Target, an acylphosphatase from a Pseudonocardiales bacterium: MGEHARLSAWVDGRVQGVGYRYWIRSRARDLGLRGSATNLPDGRVVVVVQGPRDACQSLLEAMDGDDAPGWVGRLVHTWGELAPEPDGFRVG

Starting minibinder, 81 residues: SIDKLSPEESAKRLKEVAKKYPAIIEKVENALKKLSGSEKAKEFEVYAILGQELDKIVVPDEELDFLHPLAMGAVKRLSAQ

This is the structural model for those sequences.
Amino acid sequence: MGEHARLSAWVDGRVQGVGYRYWIRSRARDLGLRGSATNLPDGRVVVVVQGPRDACQSLLEAMDGDDAPGWVGRLVHTWGELAPEPDGFRVG
Amino acid sequence: SIDKLSPEESAKRLKEVAKKYPAIIEKVENALKKLSGSEKAKEFEVYAILGQELDKIVVPDEELDFLHPLAMGAVKRLSAQ
Repeated sequence: MGEHARLSAWVDGRVQGVGYRYWIRSRARDLGLRGSATNLPDGRVVVVVQGPRDACQSLLEAMDGDDAPGWVGRLVHTWGELAPEPDGFRVG
Repeated sequence: SIDKLSPEESAKRLKEVAKKYPAIIEKVENALKKLSGSEKAKEFEVYAILGQELDKIVVPDEELDFLHPLAMGAVKRLSAQ
């Protein structure tokens, strides 16, 4: 059991309207992560996940990987303090 | 939590969710019948349809864990041919 972490990522590219948020949700569920993926008005997706650090890192790599629908042009991320996070993964 | 269900409970929930969202499953199946392409291309089509349809309605997070494999099941049937 590793340390828990909180990851925030902003994803720019062809990532809205192509199922990207739901693909990320499926990966996060497989990794046991809690969080959310939300379409931003400027065309980006913001992903926030919390759980074991190695699982968060695996999701970060998947977000920019070749298996996701659409494509990623730019991804910016940050690690932050843990916060209360509801069980499950929300898509908004 | 749905990841704690027995196989019997999971099968029951799959049937319940399938009955609740038949239009989504039908849309996926109809699109896949028209699509020539790799299994990966078909999987991307399913994700695109799920994204479009799930933006139109509220589906509880728990039900999404069943709806996703119901939709993806069509890809495997068509890819076996």

The site centred on a target helix carrying Arg21, Tyr22, Trp23, Arg25 and Arg29, flanked by loops around Val18 and Pro69. From helix 3 of the binder, Phe44 lay against Pro69, Tyr47 and Leu54 against Tyr22, and Lys40 and Asp55 paired with Asp67 and Arg21, respectively. From helix 4, Leu64 rested on Tyr22 and Arg25, Asp61 paired with Arg25, and Asp65 with both Arg25 and Arg29. Nothing here was made or assayed; all structures and binding effects were computed.

Scoring of L64E placed it below the running best, still the starting design, in predicted binding. The binder's Leu64 in helix 4 had packed against the target's Tyr22 and Arg25, whereas the glutamate mutant gave no reliable pose. Despite the nearby arginine, a carboxylate was probably a poor substitute for a nonpolar surface.

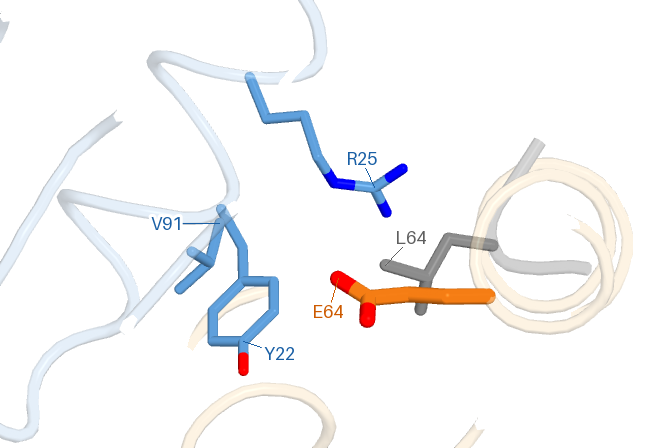
L64E beside the target's Tyr22, Arg25 and Val91, with the old side chain gray, the new one orange and target residues blue. Only one of the repeated predictions is pictured each time, with dashes for its possible hydrogen bonds; the discussion ignores those that don't recur across predictions.

The G51D mutant was predicted to bind more tightly than the running best. Gly51 in binder helix 3 had only grazed the target's Tyr22. Aspartate packed against Gly17, Gly19 and Tyr22, hydrogen-bonded to the Gly19 backbone and formed a salt bridge with Arg21. The binder's Tyr47 also gained contact with Gly19 and a hydrogen bond to the target's Ser26. A short acid apparently suited this spot, where a loop backbone lay beside a positive charge. The swap was kept.

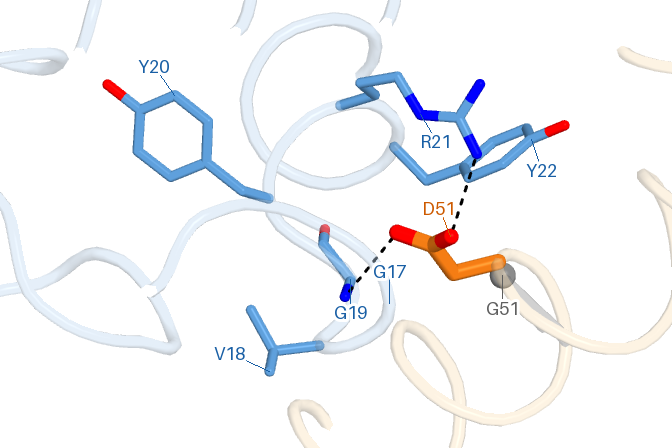
G51D with the target's Gly17 through Tyr22.

With R13L, predicted binding stayed about level with the running best. Neither residue at this position in binder helix 1 made steady contact with the target. The hydrogen bond from the binder's Tyr47 to Ser26 disappeared without evident cost, and Arg13 was retained.

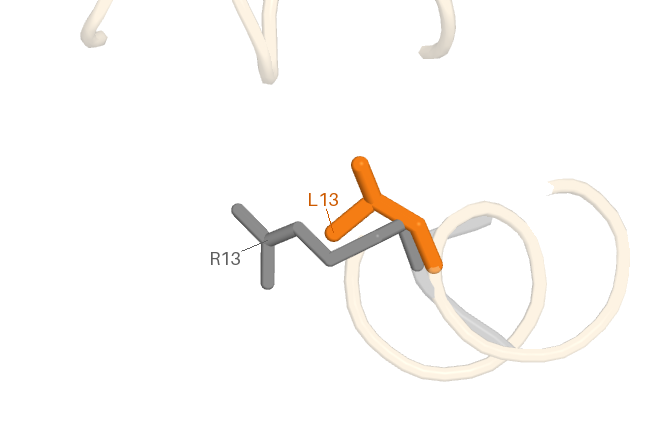
R13L, with no target residue near enough to draw.

Benchmarked against the running best, L64F ranked lower for predicted binding. The binder's Leu64 had packed on the target's Tyr22; phenylalanine reached Arg25 as well, and the binder's Ala48 gained contact with Val18. These additions did not explain the decline, though a rigid ring may have fitted less comfortably than an aliphatic chain. Leucine stayed.

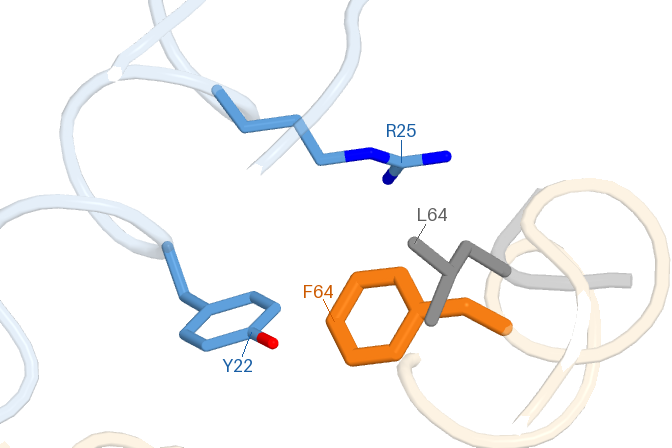
L64F beside the target's Tyr22 and Arg25.

Scoring F44L suggested better binding to the target. Phe44 in binder helix 3 had touched the target's Ala68 and Pro69, while leucine touched only Pro69. The contacts alone did not account for the gain; possibly the smaller hydrophobic group sat more easily against the loop. The running best now carried G51D and F44L.

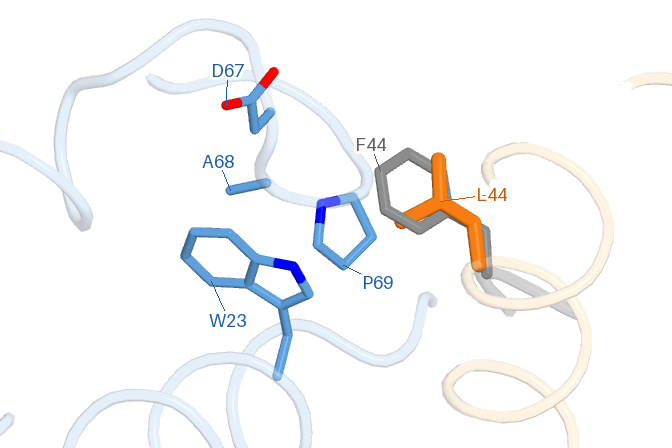
F44L with the target's Trp23, Asp67, Ala68 and Pro69.

D51V fell far below the running best in predicted binding. The binder's Asp51 had engaged both the Gly19 backbone and Arg21 of the target, and with valine no dependable pose emerged. A branched, nonpolar side chain could provide neither the hydrogen bond nor the charge pairing, which likely explained the loss.

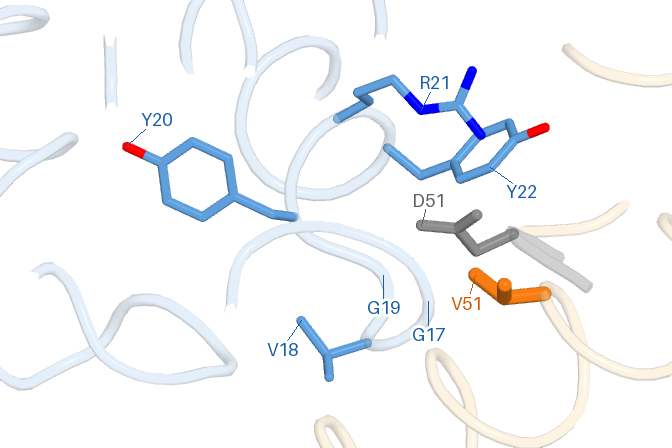
D51V with the target's Gly17 through Tyr22.

The modelled L54R complex bound far less tightly than the running best. Leu54 in binder helix 3 had packed against the target's Tyr22, and the arginine mutant could not be placed with confidence. The swap presumably spoiled a hydrophobic contact while bringing positive charge to a surface already rich in arginine. It was dropped.

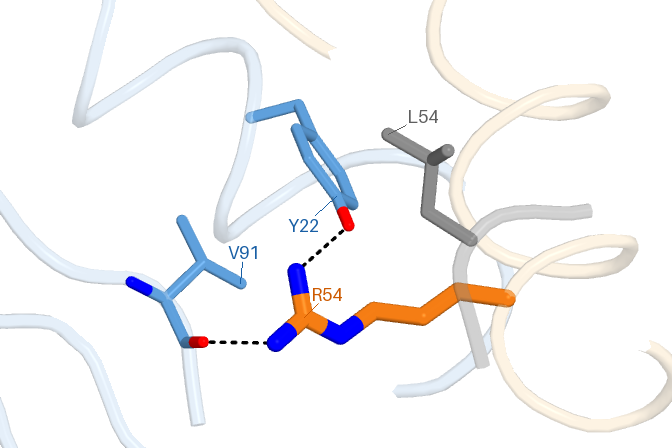
L54R beside the target's Tyr22 and Val91.

For D65S, predicted binding deteriorated relative to the running best. Asp65 in binder helix 4 had formed salt bridges with the target's Arg25 and Arg29. Serine hydrogen-bonded to both, and the binder's Ala48 picked up contact with Val18. The partners were the same, but neutral hydrogen bonds seemed not to replace the charge attraction, so aspartate remained.

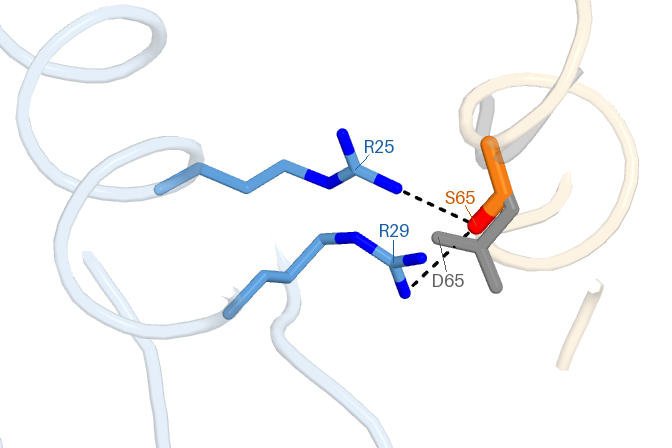
D65S beside the target's Arg25 and Arg29.

Against the running best, D51N ranked far lower for predicted binding. Asparagine preserved the packing of the binder's Asp51 on the target's Gly17, Gly19 and Tyr22. However, the backbone hydrogen bond to Gly19 was lost, and the salt bridge to Arg21 became a neutral hydrogen bond. The binder's Tyr47 also traded contact with Gly19 for Pro69. Because the amide and the acid are nearly the same shape, the result pointed to the carboxylate itself as the important feature.

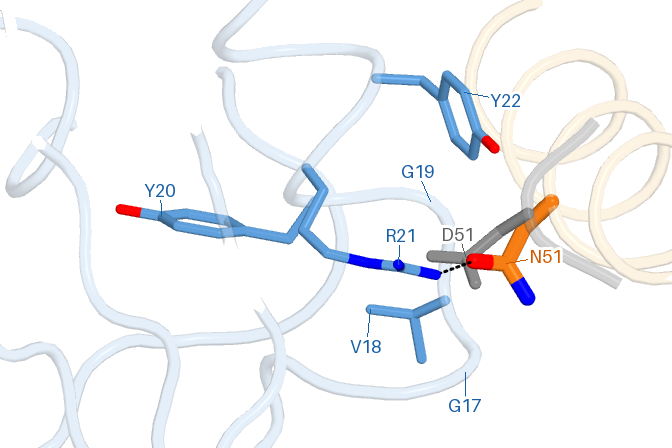
D51N with the target's Gly17 through Tyr22.

Scoring L64R suggested poorer binding than the running best. The binder's Leu64, here packed on the target's Arg25, gave way to an arginine hydrogen-bonded to Tyr22. On the binder, Asp61 lost its bonds to Arg25 and Asp65 its salt bridge to Arg29. New links formed from the binder's Asp3, Asp51 and His68 to Arg29, the Gly17 backbone and Arg25, respectively, but evidently did not compensate. With both charges faring poorly, position 64 appeared to prefer a nonpolar residue.

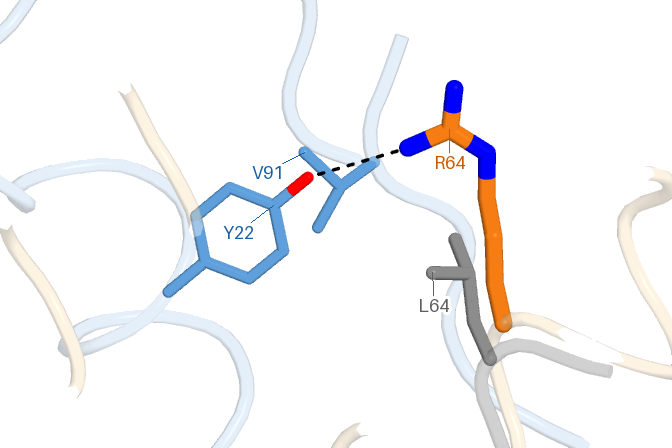
L64R near the target's Tyr22 and Val91, with the old binder laid onto the new pose.

L64V came out about level with the running best in predicted binding. Valine packed on the target's Arg25 as leucine had, consistent with a modest aliphatic group being sufficient. The binder's Asp61 again lost its backbone hydrogen bond and salt bridge to Arg25, this time without a clear penalty, so that loss alone probably did not explain L64R. Leu64 was retained.

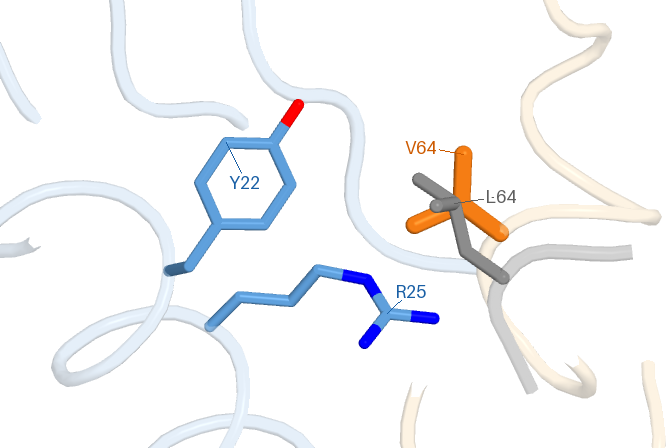
L64V beside the target's Tyr22 and Arg25.

The Q52K mutant was computed to bind about as tightly as the running best. Gln52 in binder helix 3 had only brushed the target's Gly17, and lysine made no lasting contact. Although next to the binder's Asp51, this position seemed to contribute little, and the swap was not carried forward.

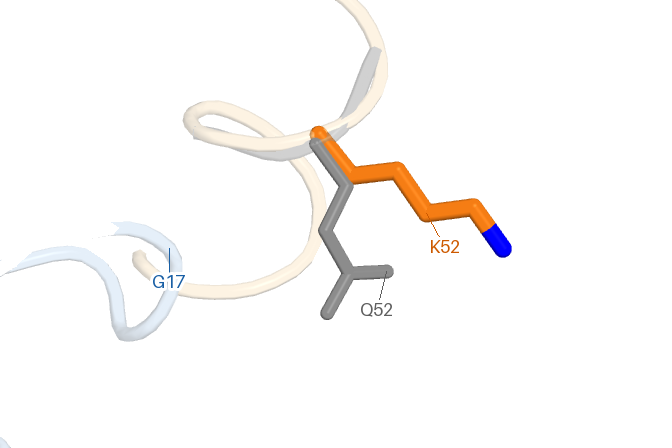
Q52K near the target's Gly17.

With D51W, predicted binding deteriorated sharply from the running best. No credible pose was found once tryptophan replaced the binder's Asp51. The indole lacked the charge to pair with the target's Arg21 and was probably too bulky for the space beside Gly17 and Gly19.

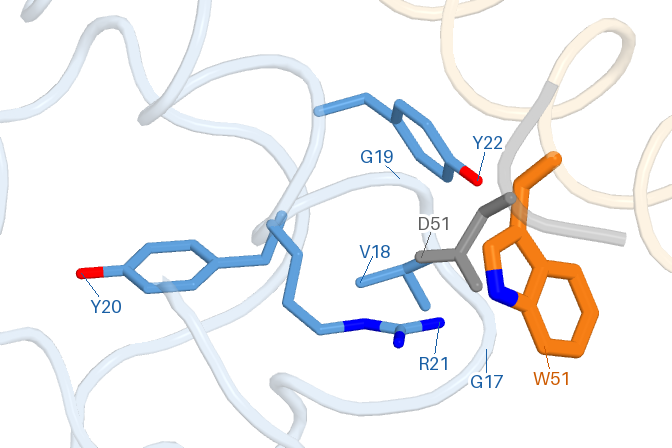
D51W with the target's Gly17 through Tyr22.

Benchmarked against the running best, D51S ranked far lower for predicted binding. Of the contacts made by the binder's Asp51, serine kept only the packing on the target's Tyr22. The binder's Tyr47 also lost its hold on Ser26 and gained contact with Pro69. Being small and polar was apparently not enough without the acid's reach and charge, and Asp51 stayed.

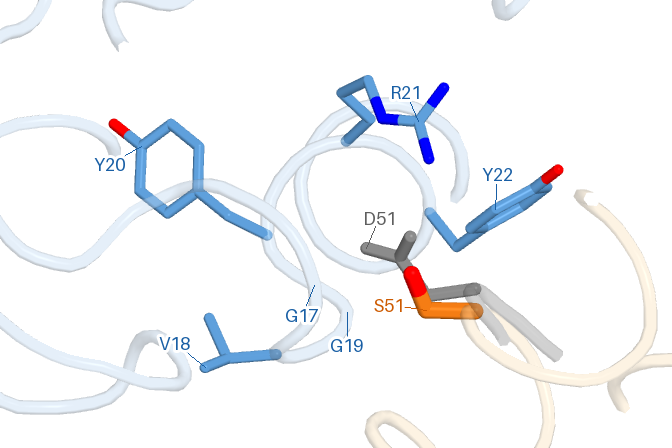
D51S with the target's Gly17 through Tyr22.

Scoring L50Y suggested better binding than the running best. Leu50 in binder helix 3 had scarcely reached the target's Tyr22, whereas tyrosine packed against it. The broader aromatic side chain plausibly covered more of that ring, adding to the contacts from the binder's Tyr47, Asp51 and Leu54. The swap joined G51D and F44L in the running best.

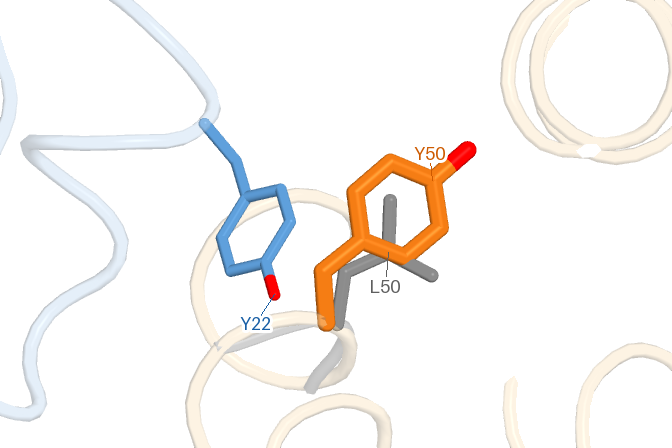
L50Y beside the target's Tyr22.

Y47H landed far below the running best in predicted binding. Tyr47 in binder helix 3 had packed on the target's Gly19, Tyr22, Trp23 and Ser26, with a hydrogen bond to Ser26. Histidine kept the other contacts but no longer reached Ser26, and a new salt bridge from the binder's Glu43 to the target's Arg27 did not make up the difference. Since the hydrogen bond had vanished harmlessly in R13L, the cost may have come more from the smaller, more polar ring packing less well. Tyrosine was kept.

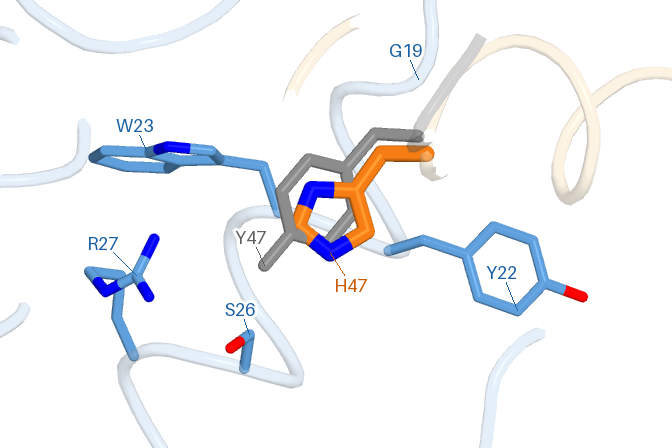
Y47H with the target's Gly19, Tyr22, Trp23, Ser26 and Arg27.

The best design overall combined F44L, L50Y and G51D. It had a confidently modelled interface and was predicted to bind far better than the start.

Final sequence: SIDKLSPEESAKRLKEVAKKYPAIIEKVENALKKLSGSEKAKELEVYAIYDQELDKIVVPDEELDFLHPLAMGAVKRLSAQ

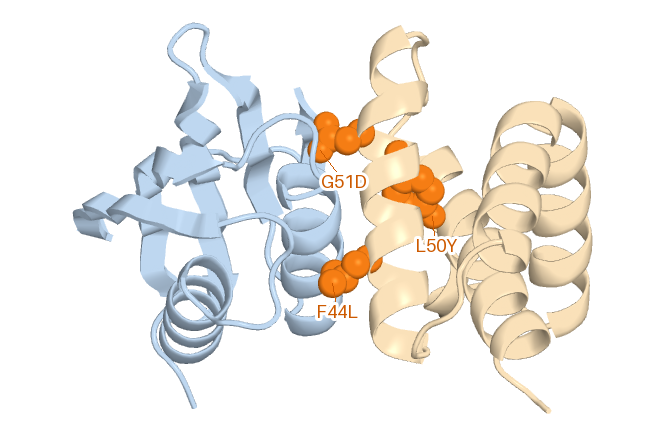
The whole final complex, with the target pale blue, the binder pale orange and side chains that differ from the start as orange spheres.

The predictions favored a binder that surrounded the target's Tyr22 with aromatic and aliphatic side chains and met the neighbouring arginines with acids. On the binder, that meant tyrosine at 47 and 50, leucine at 54, and leucine or valine at 64, with leucine preferred over phenylalanine at 44 against the target's Pro69. Aspartate was strongly favored at binder position 51, facing the target's Gly19 backbone and Arg21, and was preferred over serine at 65, facing Arg25 and Arg29. The binder's Lys40, Asp55 and Asp61 supplied further salt bridges but were never swapped, while the swaps at 13 and 52 mattered little. The changes to avoid, by these predictions, were a neutral residue at 51 or serine at 65, histidine at 47, arginine at 54, and a charge or an aromatic ring at 64.